# Side-chain variants of a minibinder against holo-[acyl-carrier-protein] synthase

An exposed β-sheet poses a mixed chemical problem: a binder must cover nonpolar side chains while accommodating the charges, hydroxyls and backbone groups among them. Here the sheet belongs to bacterial holo-[acyl-carrier-protein] synthase, and the binder is a 73-residue protein with an N-terminal loop and two helices. Every structure and binding outcome described here is a computational prediction, not a measurement.

Target sequence: MSETIERTYPITEGPTPILPSLGIDMVEVDRISKHLRDDHFLNRIFTENERYECEGRAKPEECFAARWAAKEAMAKALGTGIGKYLNFKDVEVINIPGKGPCIRMHGHFAQFPMLTKLSLTHTRTTGAAVVMVFPGSDDER

Starting binder sequence: NDDRDSFLDDLSPPEVIQGLADIAAKAVEALLRDYFKDNPGISPAQQREMIRQLKARVQAYADRRKAIVAAAQ

Backbone model:
């Protein structure tokens, strides 16, 4: 029996809460560290802006691992995986002054209103990312 | 070094995975609380339940990662 019955919340006249989509991923730093001089490897996964950002840091491999985790986490939150509809470079981590790291979408998903929230962290061995995608509004700024 | 599982040579220890999960769980709560500021129609009880559910998903992910590390030994 399908459970696709539409739910209603008649006693709440304001917005009915919908859980955000959640993606989380962890990427081992050593998947990156042996490829730090491999332009083909890095350019397949990271944008020029992401490479510029990470290669300026004292430990670029940690920066890359966290950003790789963010791309995977975003793919999980969208339910697509990395592949046919979403490429690694379609998910770009950008730094907005005063706001920290955010996701900029390219390609197919760039056309849809989405409110995304991103948190990055890392250790010497592991980069990690949490991505949440909330129902968006065309009015969001 | 086992060629079958070479990516596992550098897997994080379980305590590092759990530490990252604890940080991620706090990040989930912080991101949700920021969202709640713009969505005042979400009741405190709903807010607590959303936080609980998403933090539990973070912990479930961490537990799966630790199990992978344990199986690689």
């Amino acid at each position: 029996m399908s459970e696709t019955i539409e739910r209603t919340y008649p006693i709440t006249e304001g917005p009915t809460p919908i859980l955000p989509s959640l993606g989380i991923d962890m990427v081992e730093v050593d998947r990156i560290s042996k490829h730090l001089r491999d332009d083909h490897f890095l350019n397949r996964i990271f944008t020029e802006n992401e490479r510029y950002e990470c290669e300026g840091r004292a430990k670029p491999e940690e920066c890359f691992a966290a950003r790789w985790a963010a791309k995977e986490a975003m793919a999980k939150a969208l339910g697509t995986g990395i592949g046919k509809y979403l490429n690694f470079k379609d998910v770009e981590v950008i730094n907005i002054p005063g706001k920290g790291p955010c996701i900029r979408m390219h390609g197919h998903f760039a056309q849809f209103p989405m409110l995304t929230k991103l948190s990055l962290t890392h250790t010497r061995t592991t980069g990690a990312a949490v991505v949440m995608v909330f129902p968006g509004s065309d009015d969001e700024r | 070094n086992d060629d079958r599982d070479s990516f596992l040579d550098d897997l994080s220890p379980p305590e590092v995975i759990q530490g990252l999960a604890d940080i991620a769980a706090k990040a989930v709560e912080a991101l949700l609380r920021d969202y709640f500021k713009d969505n005042p129609g979400i009741s405190p009880a709903q807010q607590r339940e959303m936080i609980r559910q998403l933090k539990a998903r973070v912990q479930a992910y961490a537990d799966r990662r630790k199990a992978i590390v344990a199986a690689a030994q």

Each mutant is made from, and compared with, the working design, meaning the best design up to that point. Edits always refer to binder residues.

## The acidic edge of the site

D10N scores about level with the starting design. Binder D10 lies in the loop, against the similarly charged D30 of the target. Asparagine removes that pairing and forms no lasting contact of its own, so relieving the apparent repulsion seems insufficient to improve the interface. The starting sequence remains the working design.

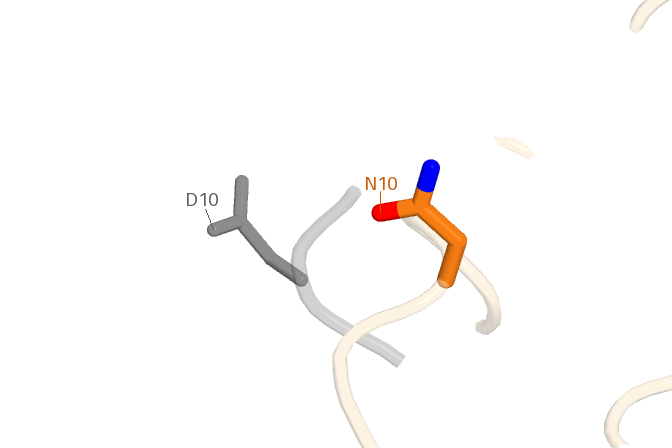
D10N, with the old binder overlaid on the new pose, the old side chain gray and the new one orange; target residues, blue in close-ups, are too distant to appear here. These views use one predicted model apiece and draw its polar contacts as dashes; the discussion ignores those that don't recur across predictions.

R65Y leaves computed binding essentially unchanged. Binder R65, in helix 2, forms a salt bridge with target E28, whereas tyrosine finds no consistent partner. The salt bridge appears dispensable in this background, and the edit is not kept.

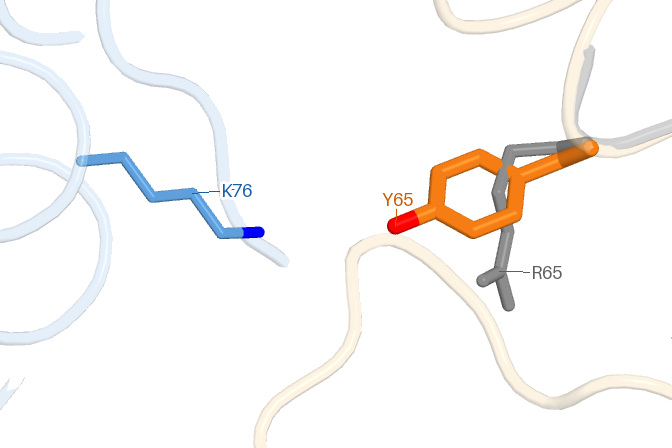
R65Y with target K76, the old binder overlaid on the new pose.

D10G is expected to help. Like asparagine, glycine ends the contact with target D30, and in this mutant binder L20 also gains a contact with target A128. Because D10N removes the same charge without benefit, the advantage may come from glycine's small size or backbone freedom, which could let the loop settle differently. D10G is carried forward into the working design.

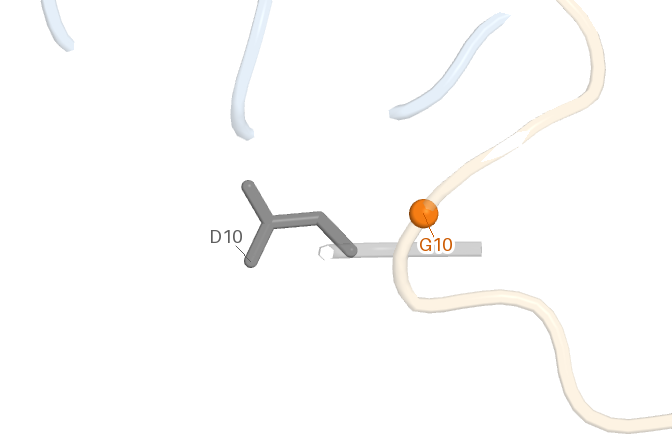
D10G, the old binder overlaid on the new pose, with no target residue near enough to draw.

S12D scores below the new working design. Serine at this loop position hydrogen-bonds to target E28 and T126, with an additional backbone hydrogen bond to E28. Aspartate retains the backbone bond and the bond to T126, but sets a negative charge against E28. Binder L11 gains a backbone hydrogen bond to that glutamate, while binder I17 loses contact with target M26. Repulsion between the carboxylates probably outweighs the gain.

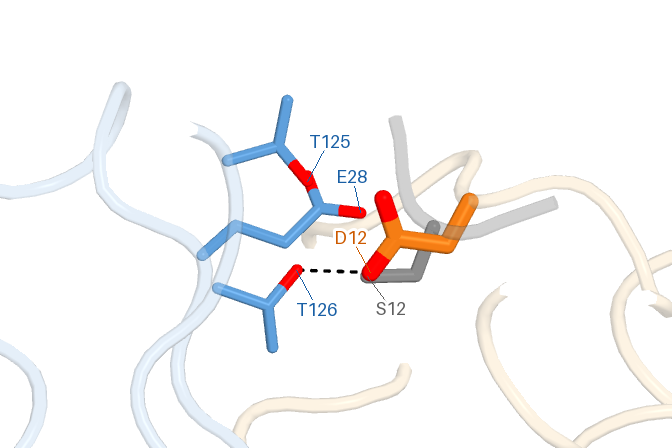
S12D with target E28, T125 and T126.

## The helical face and adjoining loop

With A21W, computed binding goes down sharply. Binder A21, in helix 1, only grazes target M26, while tryptophan lies against both I24 and M26. The binder moves, bringing its V28 and V58 against target L22 and I24, respectively. Three contacts are lost: binder S12 with target T126, binder I17 with target M26, and binder L20 with target T123. The indole seems too bulky to fit without displacing its neighbors.

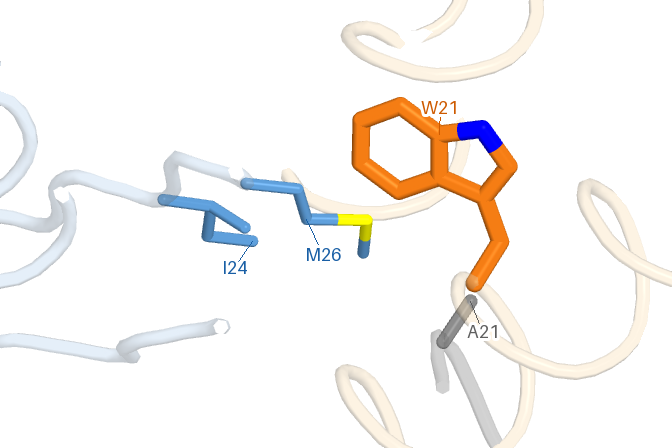
A21W with target I24 and M26.

L11H is expected neither to help nor to hurt. Leucine and histidine both make only glancing contact with target E28, suggesting that this loop side chain contributes little packing. The working design keeps leucine.

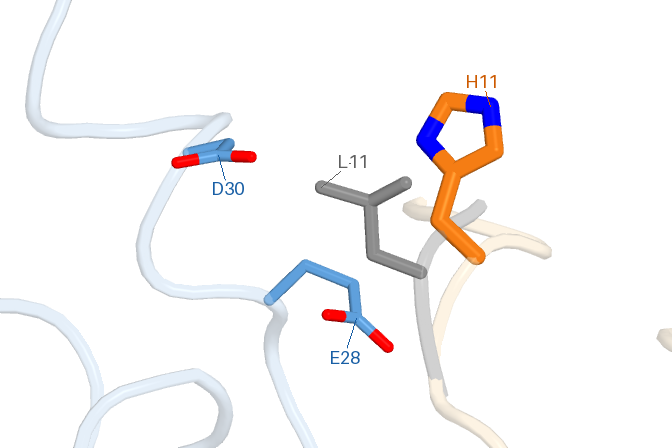
L11H with target E28 and D30.

I17M is expected to hurt. Either side chain at this helix 1 position rests against target M26, but the surrounding contacts differ. Binder L31 gains target L118 and S119, and binder V58 gains target I24. Meanwhile, binder L20 loses target T123 and T126, and binder S12 loses its hydrogen bond to T126. The branched isoleucine may hold this end of the helix in place better than flexible methionine.

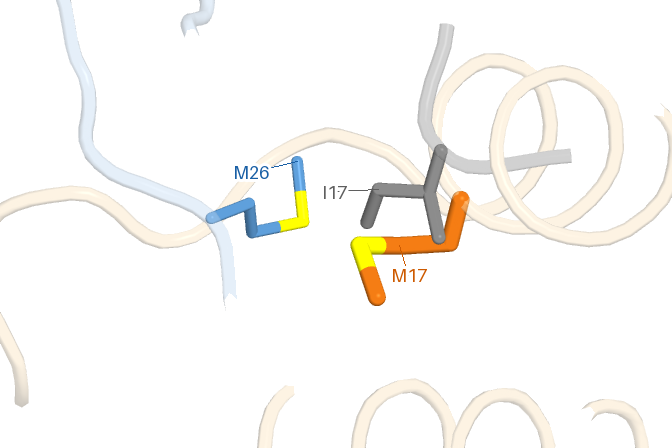
I17M with target M26.

L54V scores on a par with the working design. Binder L54, in helix 2, sits against target P20, and the shorter valine only brushes P20 and L22. Binder V28 gains a contact with target V130, which may offset the looser fit. The edit is not carried forward.

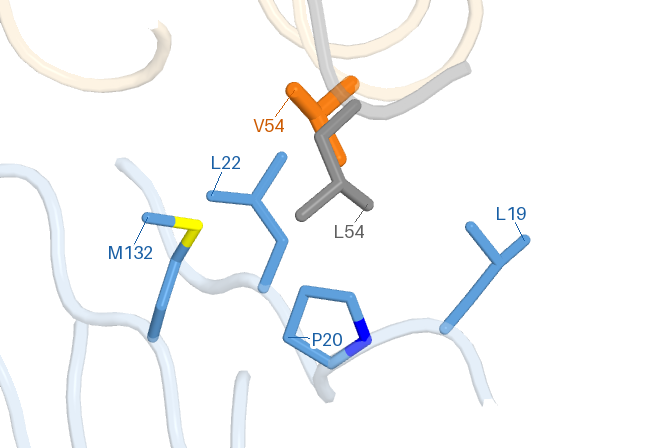
L54V with target L19, P20, L22 and M132.

## The C-terminal parts of the helices

Y35P scores far below the working design. Binder Y35, toward the end of helix 1, lies against target L115 and F134. The proline mutant cannot be placed reliably on the target, so its contacts are unknown. Proline removes the aromatic ring and lacks the backbone amide hydrogen used in a helix, and either change could contribute.

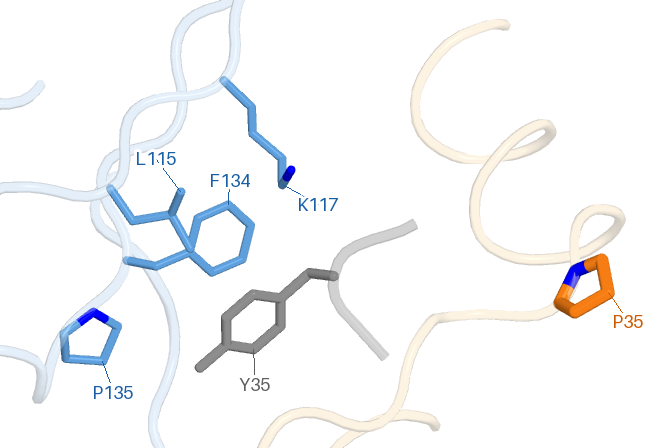
Y35P overlaid on the earlier design's pose, with target L115, K117, F134 and P135.

For R65I, computed binding goes down. In the working design, which now carries D10G, binder R65 rests against target M26 and hydrogen-bonds to its backbone. Isoleucine makes no persistent contact, and the binder repositions. Its F7, Y35 and V58 gain target M26, K117 and I24, respectively, while its S12, I17 and L20 lose target T126, M26 and T123. Since R65Y is neutral in the starting design, the cost of replacing arginine may depend on the background or on the replacement.

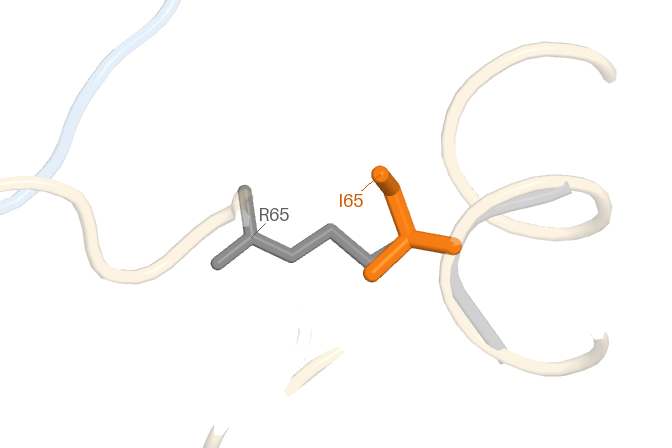
R65I, the old binder overlaid on the new pose, with no target residue within drawing range.

Y35M is expected to hurt greatly. The tyrosine ring that meets target L115 and F134 is again removed, and again no dependable bound arrangement emerges. Methionine is nonpolar and well suited to helices, so helix disruption alone is unlikely to explain both mutants. Together they suggest that this patch needs the broad, flat surface that tyrosine supplies.

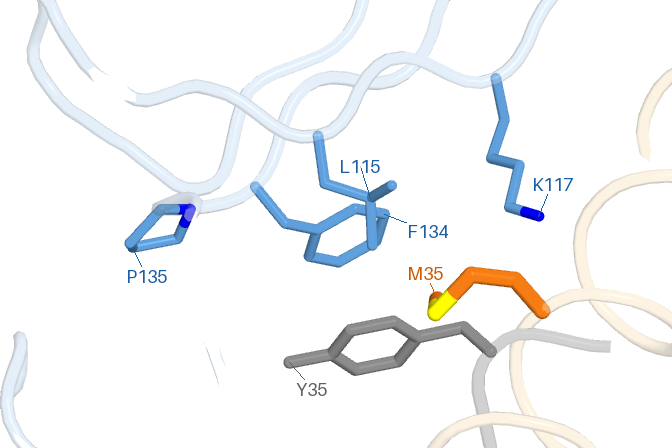
Y35M with target L115, K117, F134 and P135.

R65L scores below the working design. Leucine just reaches target M26 and cannot reproduce arginine's hydrogen bond to its backbone. Binder Y35 gains target K117, but binder S12, I17 and L20 lose target T126, M26 and A128, respectively. Both aliphatic replacements are consistent with arginine helping to position the binder once D10G is present.

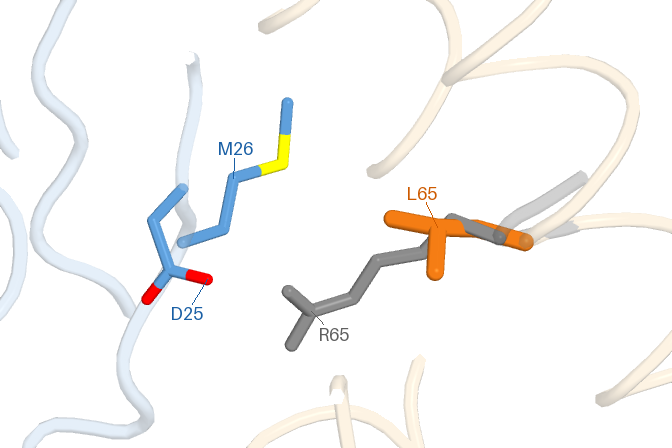
R65L with target D25 and M26.

## Leucines on the helical face

L20Q sends computed binding down. From helix 1, binder L20 reaches target M26, T123, T126 and A128, whereas glutamine retains only M26. The binder settles differently, with its L31 gaining target L118 and S119 and its Y35 gaining target K117. Its S12, I17 and I23 lose target T126, M26 and T121, respectively. A polar amide is probably a poor match for the methionine and the methyl groups that surround the leucine.

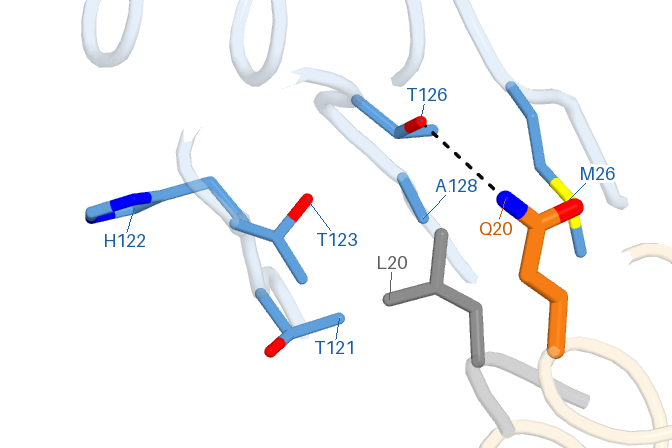
L20Q with target M26, T121, H122, T123, T126 and A128.

L54M scores below the working design. Methionine keeps leucine's contact with target P20 and adds L22 and M132, while binder V58 gains target I24. These contacts do not explain the decline, and the working design retains leucine.

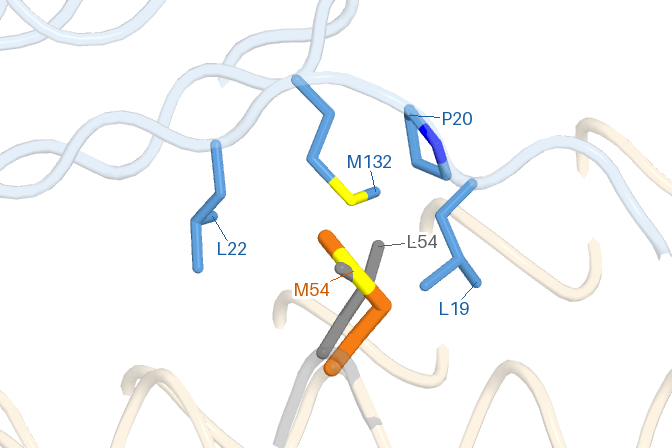
L54M with target L19, P20, L22 and M132.

## The binder's N-terminal loop

L11E is expected to hurt. Where leucine lightly touches target E28, glutamate brings a like charge close to it. The binder moves, and its I17, L20 and Y61 lose target M26, A128 and D25, respectively, although its L31, Y35 and V58 gain target L118, K117 and I24. Histidine is tolerated here, so the negative charge is a likelier cause than the loss of leucine.

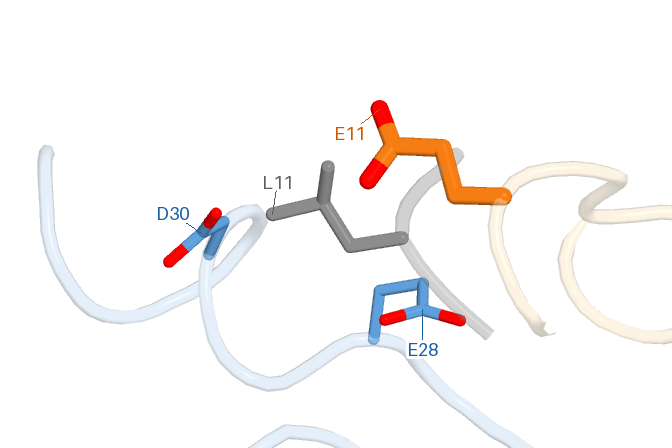
L11E with target E28 and D30.

With S12I, computed binding goes up. The hydrogen bonds from binder S12 to target E28 and T126 give way to isoleucine packing against M26, E28 and T126. A branched hydrocarbon plausibly extends the nonpolar cluster that binder I17 and L20 form around target M26, without the repulsion introduced by aspartate. Exposed hydrogen bonds compete with water, so giving them up may cost little. S12I joins D10G in the working design.

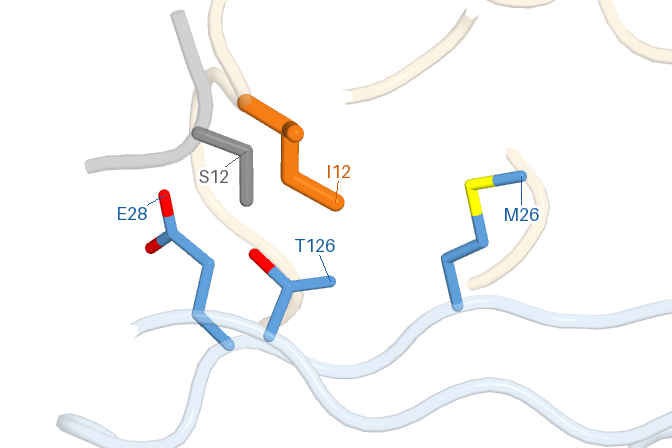
S12I with target M26, E28 and T126.

D3E makes no appreciable difference to computed binding. Neither acidic side chain engages the target consistently from this position near the binder's N terminus, and the edit is not adopted.

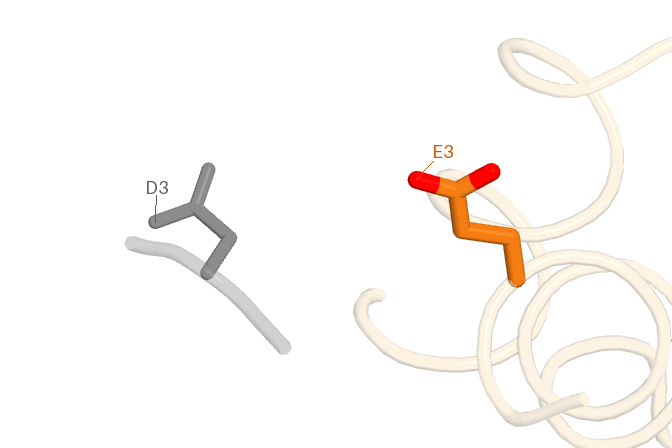
D3E, the old binder overlaid on the new pose, with no target residue close enough to show.

## The interface as a whole

The best design of the series is D10G/S12I, which scores far above the starting design and has a confidently predicted interface.

Final binder sequence: NDDRDSFLDGLIPPEVIQGLADIAAKAVEALLRDYFKDNPGISPAQQREMIRQLKARVQAYADRRKAIVAAAQ

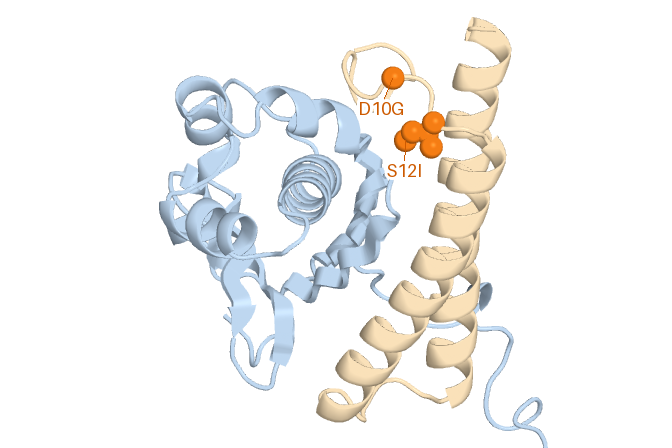
The whole D10G/S12I complex, with the target pale blue, the binder pale orange and side chains that differ from the start shown as orange spheres.

The predictions favor a continuous nonpolar face across the target's sheet. At one end, binder I12, I17 and L20 surround target M26, with L20 also reaching target T123, T126 and A128. Branched aliphatic side chains fare best among those tried at these positions, and alanine is strongly preferred to tryptophan at binder position 21. At the other end, the predictions favor tyrosine at binder position 35, against target L115, K117 and F134. They also favor glycine at loop position 10 and, alongside it, arginine at position 65 to hydrogen-bond with the backbone of target M26.

Other modelled contacts are untested by edits. Binder I23 meets target T121, binder L31 and L32 cover target M132, and binder Y61 lies along target I24, D25 and M26. Binder D9 and D34 form salt bridges with target R31 and K117, respectively.

The predictions disfavor acidic residues at binder positions 11 and 12, near target E28, as well as glutamine at 20, proline at 35, leucine or isoleucine at 65, and methionine at 17, 35 or 54. Overall, they favor side chains that fit the existing arrangement, since added contacts alone do not ensure better computed binding.